# Redesigning a nanobody against a plant dioxygenase domain

The target is a non-haem dioxygenase N-terminal domain-containing protein from Pentapetalae.

Target sequence: MPMLALPSLQPPPSMDHQTEQKPLVFDASVLRYESNVPAQFIWPEDEKPCAEPPPPLLVHPIDLGAVLSGDPLAISNATRLVNDACQKHGFFLVVNHGVNSQLIKEAHKNIDFFFGMPLSEKQRAQRKPGDHCGYASSFTGRFSSKLPWKETLSFRYCSDHQSSNIVENYFVNVMGEEFRQFGRLYQDYCEAMSTLSLGIMELLG

Starting nanobody, numbered sequentially along the chain: EVQLVESGGGVVQPGGSLRLSCVASRIDYNLNLAAWYRQTPGNQRDWLATIIGERTTDYADSVKGRFTVSRDNAKNTVYLQMNSLRPEDTALYYCRDLIRSYWGQGTLVTVSS

The two are predicted to dock like this:
Amino acid sequence: MPMLALPSLQPPPSMDHQTEQKPLVFDASVLRYESNVPAQFIWPEDEKPCAEPPPPLLVHPIDLGAVLSGDPLAISNATRLVNDACQKHGFFLVVNHGVNSQLIKEAHKNIDFFFGMPLSEKQRAQRKPGDHCGYASSFTGRFSSKLPWKETLSFRYCSDHQSSNIVENYFVNVMGEEFRQFGRLYQDYCEAMSTLSLGIMELLG
Amino acid sequence: EVQLVESGGGVVQPGGSLRLSCVASRIDYNLNLAAWYRQTPGNQRDWLATIIGERTTDYADSVKGRFTVSRDNAKNTVYLQMNSLRPEDTALYYCRDLIRSYWGQGTLVTVSS
């Protein structure tokens, strides 16, 4: 299953110590399909070009299979492809990354369910003033009928094994005990993404 | 508008079993994130169990090992299997859609000798 990798999801390469205790902030809104295509890039129906379809965007996934097994030729080739994709598109796709496909599927499905909740339920996780984490919503754009309502959810994640369950505990704290396994899903997702990101960073390094 | 309908409540002796069902009124309704609660008079609703998708479940300590939540996606139904029932399990049992925060009207379970 291809997985979108954004450079903004990777820690800076200047990190040479695991003793930095600042948690990473995970933006769960990137798991929504609609969040990946901001509305200002969607043409109004009455302004579309004529019937000729636009050319497809060709993004070749980078195969991590031989890379993760340590093949030096595969590593060199993947490093080149990642650099090219990041400069050309600002993101890259990976396959054979080893992340459990059911975990990825459930993470996407359940974040769409979260954003489909009534506003009053999402606001239980309301971002507090001065905080960078939590649920937030606003209209973007006032005079264009094409810009959508914008919603975000972010929360802290720490890869320190002694601080396990930070994401699980966050959801129990803001949404209640009935959401423990919902929080566990995103704890597991963040752990998988962190492990993958660290592996990719060593590739580039 | 969607209604959640609980059923399967009734009177049972201590040590007995019941299976409750929760059905959404529309076939196209996705009850993916659901929970069971119970309430006695004068008290707030107590959370009992949660199910996410097909297999992810969690339980309150008071019912763990005796109650099992499950679902049948073909019937769009969430179940609560209650075993080894005790008189203190007597309550009105509610199904809740955690995504939309809809509640059913409840089904009464009475455990008495």

Every structure and binding change described here is a computational prediction, not an experimental observation.

## CDR1 and CDR3 around the target's F113

The N30->S mutant shows greatly improved predicted binding over the starting nanobody. In CDR1, N30 only grazes the target's F113, and the smaller serine makes no lasting contact at all. The contacts therefore don't explain the size of the gain. This mutant becomes the reference, the best design so far, on which the next swaps are made.

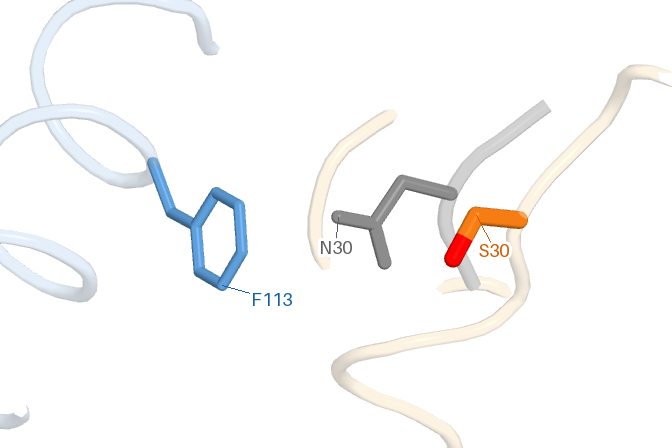
N30->S beside the target's F113, with the old side chain in gray, the new one in orange and target residues in blue. Dashes in these pictures mark polar contacts in a single prediction; the description keeps to bonds found in a majority of the models.

The sequence containing I99->L is predicted to bind much more loosely than the reference. I99, in CDR3, rests against the target's F113, and with leucine the model cannot place the nanobody reliably. The two side chains are equally large and similarly greasy but branch at different carbons, so shape may matter here. Isoleucine stays.

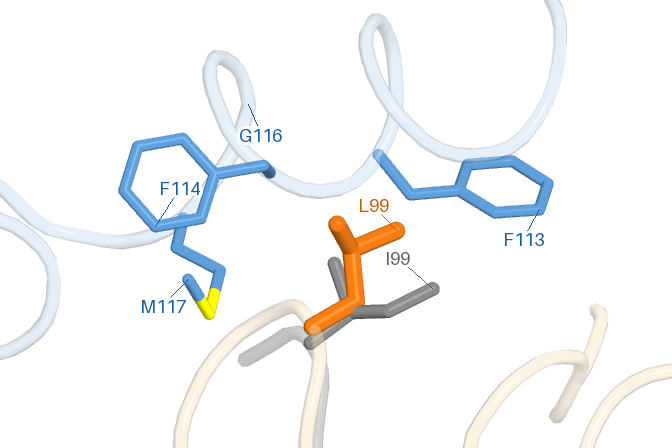
I99->L with the target's F113, F114, G116 and M117.

## CDR2 and its neighbours near R180 and Q181

Taken together, L33->R/T56->Q/D58->H appear to disfavor binding strongly in the model. In the reference, CDR1's L33 brushes the target's F179 and F182. In CDR2, T56 and D58 lie against the target's Q181, and D58 forms a salt bridge with its R180. The mutant has no dependable docking position. Losing the acid and bringing a charge near aromatic rings are both plausible costs, but they can't be separated, and the set is dropped.

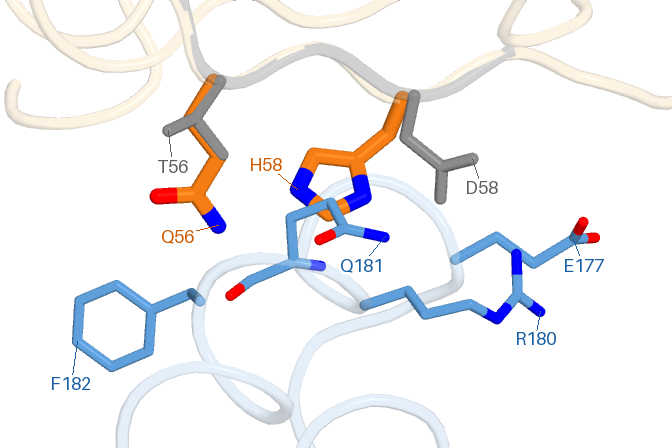
D58->H and T56->Q overlaid on the reference's pose, with the target's E177, R180, Q181 and F182.

With D58->V/L98->S/S101->Y, the modelled complex seems far more loosely bound. Valine cannot replace D58's salt bridge to the target's R180. In CDR3, serine offers little of the nonpolar surface that L98 sets against the target's E178 and F179, while tyrosine adds bulk where S101 hydrogen-bonds to the target's E121. Any of these could explain why the binding mode becomes uncertain, and none is kept.

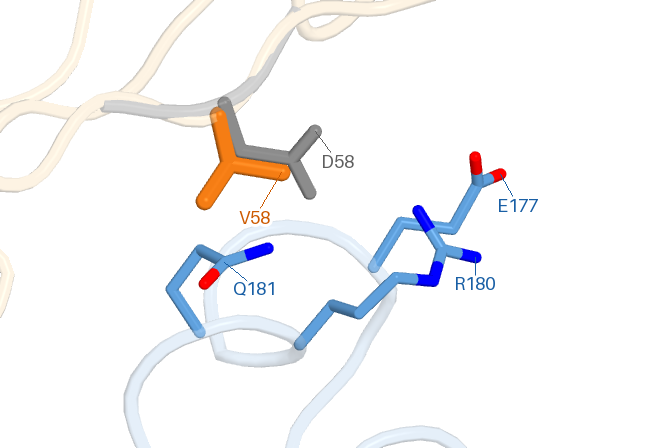
D58->V overlaid on the reference's pose, with the target's E177, R180 and Q181.

The D58->E mutant is a much worse predicted binder than the reference. Glutamate keeps the negative charge and adds just one methylene, yet the model no longer settles on a complex. Charge alone is evidently not enough. The shorter aspartate probably holds its carboxylate at a suitable distance from the target's R180 while fitting against Q181, and it is retained.

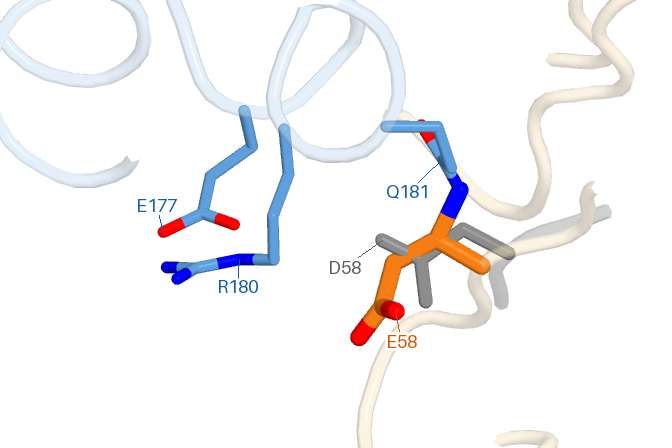
D58->E with the target's E177, R180 and Q181.

## CDR3 from the target's E178 to G116

The R96->D mutant shows sharply reduced predicted binding. CDR3's R96 forms salt bridges with the target's E121 and E178, despite the like charge of the target's R124 nearby. With aspartate, no trustworthy arrangement emerges. An acid might suit R124, but it would also face the glutamates, and that repulsion plus the lost bridges probably dominates. The reference keeps its arginine.

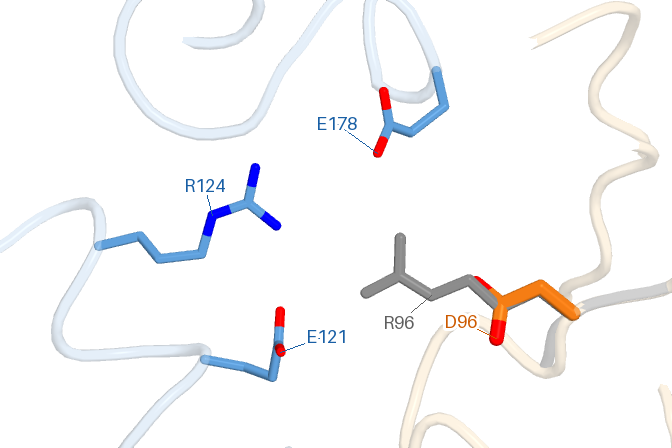
R96->D overlaid on the reference's pose, with the target's E121, R124 and E178.

The sequence containing L98->R is expected to bind far more loosely. L98 nestles against the target's E178 and F179, and the arginine mutant cannot be docked with any certainty. A positive charge beside a glutamate sounds attractive, but E178 already pairs with the nanobody's R96. This spot seems to suit a compact hydrophobic side chain, so leucine stays.

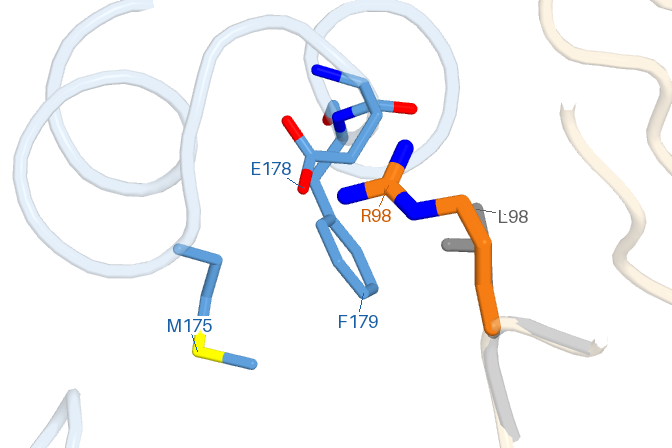
L98->R overlaid on the reference's pose, with the target's M175, E178 and F179.

Taken on its own, R100->K appears to favor binding in the model. R100, in CDR3, has only a glancing contact with the target's P118, whereas lysine hydrogen-bonds to the backbone of the target's G116. That residue lies at the end of a helix, where backbone carbonyls are often free to accept a bond, and the slimmer lysine may reach it more easily. This mutant is the new reference.

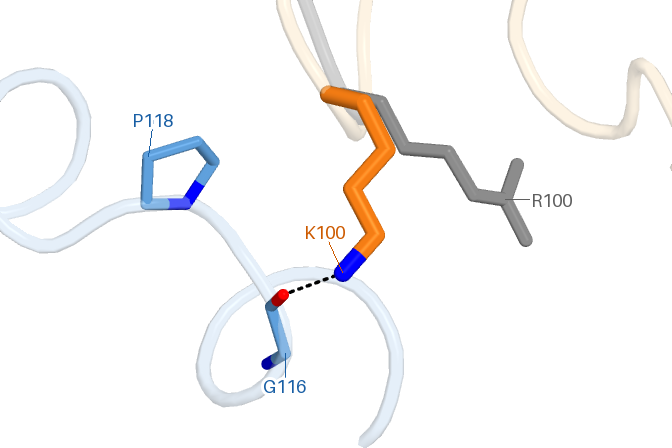
R100->K with the target's G116 and P118.

## CDR2 and the surface around the target's F179 and F182

With R55->D, the predicted complex seems about as tightly bound as the reference. Neither side chain at this CDR2 position holds a contact with the target, which probably explains why a full charge reversal matters so little. The reference is unchanged.

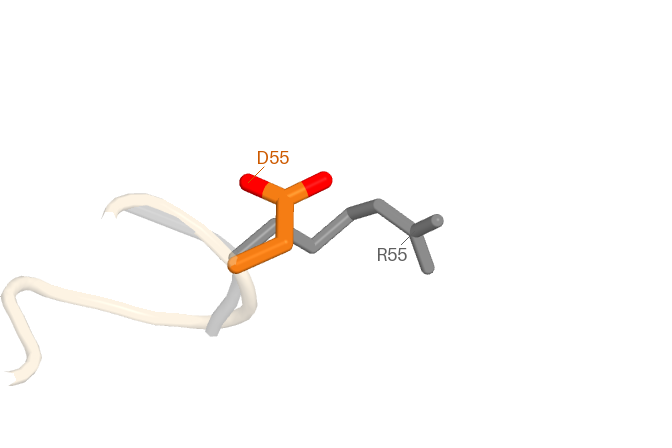
R55->D, with no target residue close enough to be drawn.

The L33->P/I52->P/L98->F mutant is predicted to be a far worse binder than the reference. All three original residues meet aromatic rings on the target: L33 now lies against F113 and F182, CDR2's I52 against F182 and Q181, and L98 against F179 and E178. The mutant's placement is unresolved. Prolines remove backbone NH groups and may distort the binding surface, while phenylalanine may crowd position 98. The individual costs are unknown, and the swaps are discarded.

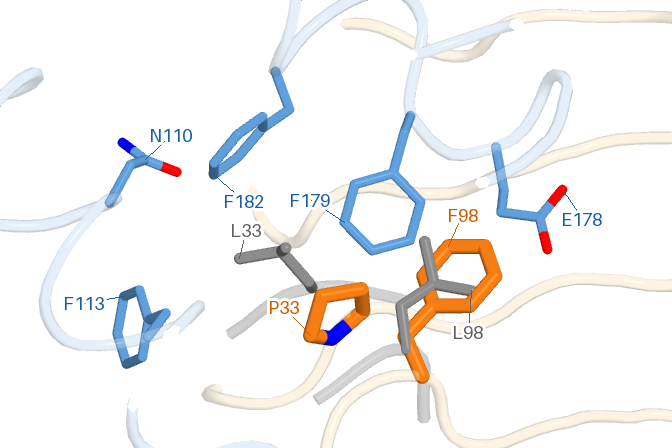
L98->F and L33->P with the target's N110, F113, E178, F179 and F182.

The T50->Y/D58->W/I99->L mutant shows a large drop in predicted binding. T50, in CDR2, sits against the target's E178 and hydrogen-bonds to its backbone. The mutant puts large rings both there and in place of the acid that pairs with the target's R180, and the model finds no convincing fit. Crowding is plausible, but I99->L already did this badly alone, so the rings can't be singled out. Nothing carries forward.

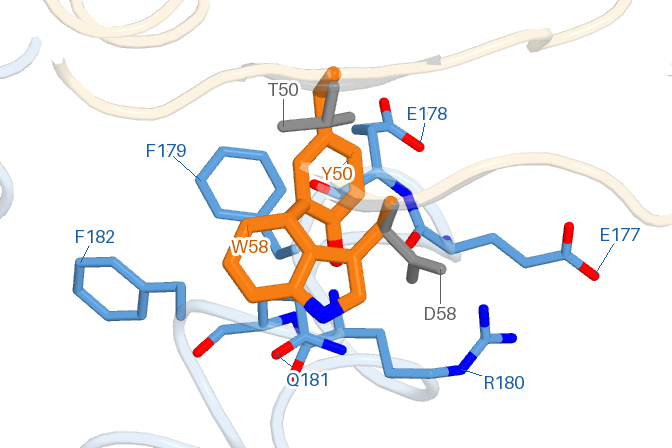
D58->W and T50->Y overlaid on the reference's pose, with the target's E177 through F182.

The sequence containing L33->Y/T50->P/L98->F is computed to bind much more loosely. Proline lacks the hydroxyl that T50 can offer the target's E178 backbone, and the leucines that meet the target's F113, F182 and F179 give way to larger rings. Again the docking is unreliable. Aromatics can pair well with aromatics, but they need room, and either crowding or the proline could be the problem. The reference stands.

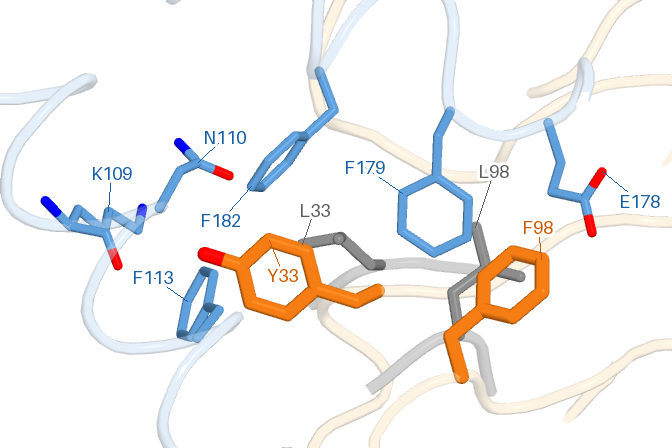
L33->Y and L98->F overlaid on the reference's pose, with the target's K109, N110, F113, E178, F179 and F182.

As a set, I52->L/R55->D/T56->S appear to favor binding in the model. L52 keeps isoleucine's contact with the target's Q181 but trades F182 for L185, another hydrophobic partner on the same helix. S56 hydrogen-bonds to Q181, which threonine merely leaned against, and D55 still makes no steady contact.

CDR1 adjusts too: N32 gains a hydrogen bond to the target's N110, and L33 exchanges the target's F113 for F179. Since R55->D was neutral alone, the gain more likely comes from positions 52 and 56, though neither is isolated. All three swaps enter the reference.

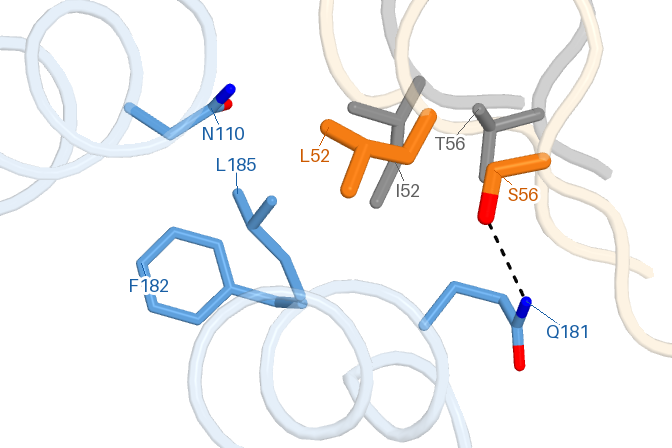
I52->L and T56->S with the target's N110, Q181, F182 and L185.

## Across CDR2 and CDR3

With D58->S/I99->L/S101->G, the modelled complex seems more loosely bound. S58 still touches the target's Q181 but has no salt bridge to R180, and G101 gives up serine's contact with the target's E121. The nanobody's R96 also loses its bridge to E178, and K100 its bond to G116.

There are gains: N32 hydrogen-bonds to the target's K109, and L99 reaches the target's F182 as well as the F113 and M117 that isoleucine touches. Leucine can thus be accommodated in this background, which rules out a simple clash as a general explanation for its earlier result. The lost polar contacts probably outweigh the gains, and the mutant is set aside.

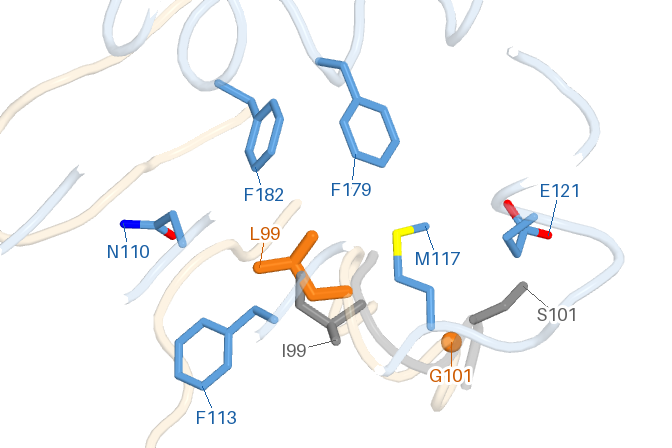
I99->L and S101->G with the target's N110, F113, M117, E121, F179 and F182.

Against this target, L52->N/R96->Y/I99->Y is a much worse predicted binder than the reference. Asparagine puts a polar group where L52 meets the target's Q181 and L185. Tyrosine cannot reproduce R96's salt bridges to E121 and E178, and at position 99 it adds bulk beside the target's F113 and M117. The model leaves the complex ill-defined, blame can't be assigned to one swap, and none is adopted.

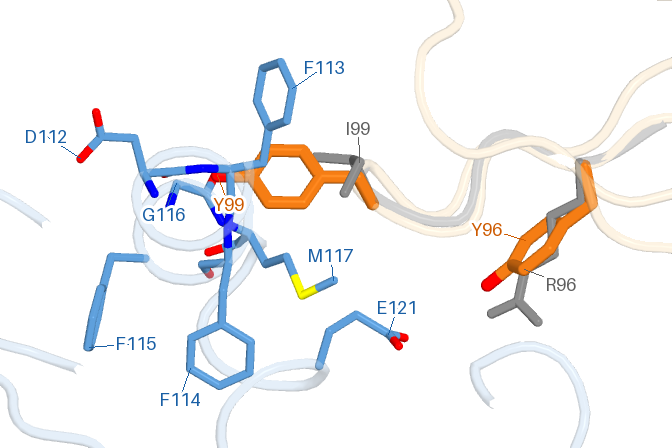
I99->Y and R96->Y overlaid on the reference's pose, with the target's D112 through M117 and E121.

## What this target wants

The best design overall carries N30->S/I52->L/R55->D/T56->S/R100->K. It is predicted to bind far better than the starting nanobody, with a confidently modelled interface.

Its sequence: EVQLVESGGGVVQPGGSLRLSCVASRIDYSLNLAAWYRQTPGNQRDWLATILGEDSTDYADSVKGRFTVSRDNAKNTVYLQMNSLRPEDTALYYCRDLIKSYWGQGTLVTVSS

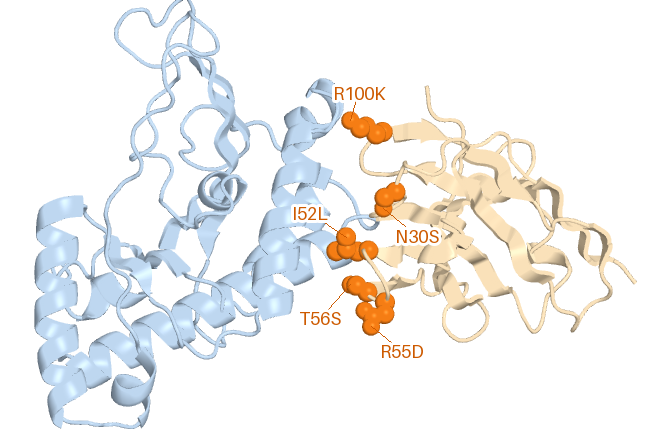
The whole final complex, with the target in pale blue, the nanobody in pale orange and side chains that differ from the start as orange spheres.

The predictions favor keeping the nanobody's charged anchors: arginine at 96 for the target's E121 and E178, and aspartate specifically at 58 for its R180. The target's E178 is a hub, also hydrogen-bonding with the nanobody's T50 and framework Y37, while framework W47 covers it and E177. Y37 and W47 were never varied.

For the target's hydrophobic surface, the predictions favor medium-sized aliphatic side chains on the nanobody: L33 and L98 against F179, I99 against F113 and M117, and L52 against L185. Around these, they favor hydrogen-bonding groups, with K100 reaching the target's G116 backbone, S56 its Q181 and N32 its N110, and a small serine at 101 beside E121. Serine at 30 is strongly preferred to asparagine for reasons the contacts don't reveal, and position 55 accepts either charge.

The predictions argue against an acid at 96, arginine at 98, and even the conservative D58->E and I99->L. Mutants bringing prolines or large rings into the interface also fare badly, though those swaps were only tried in combination.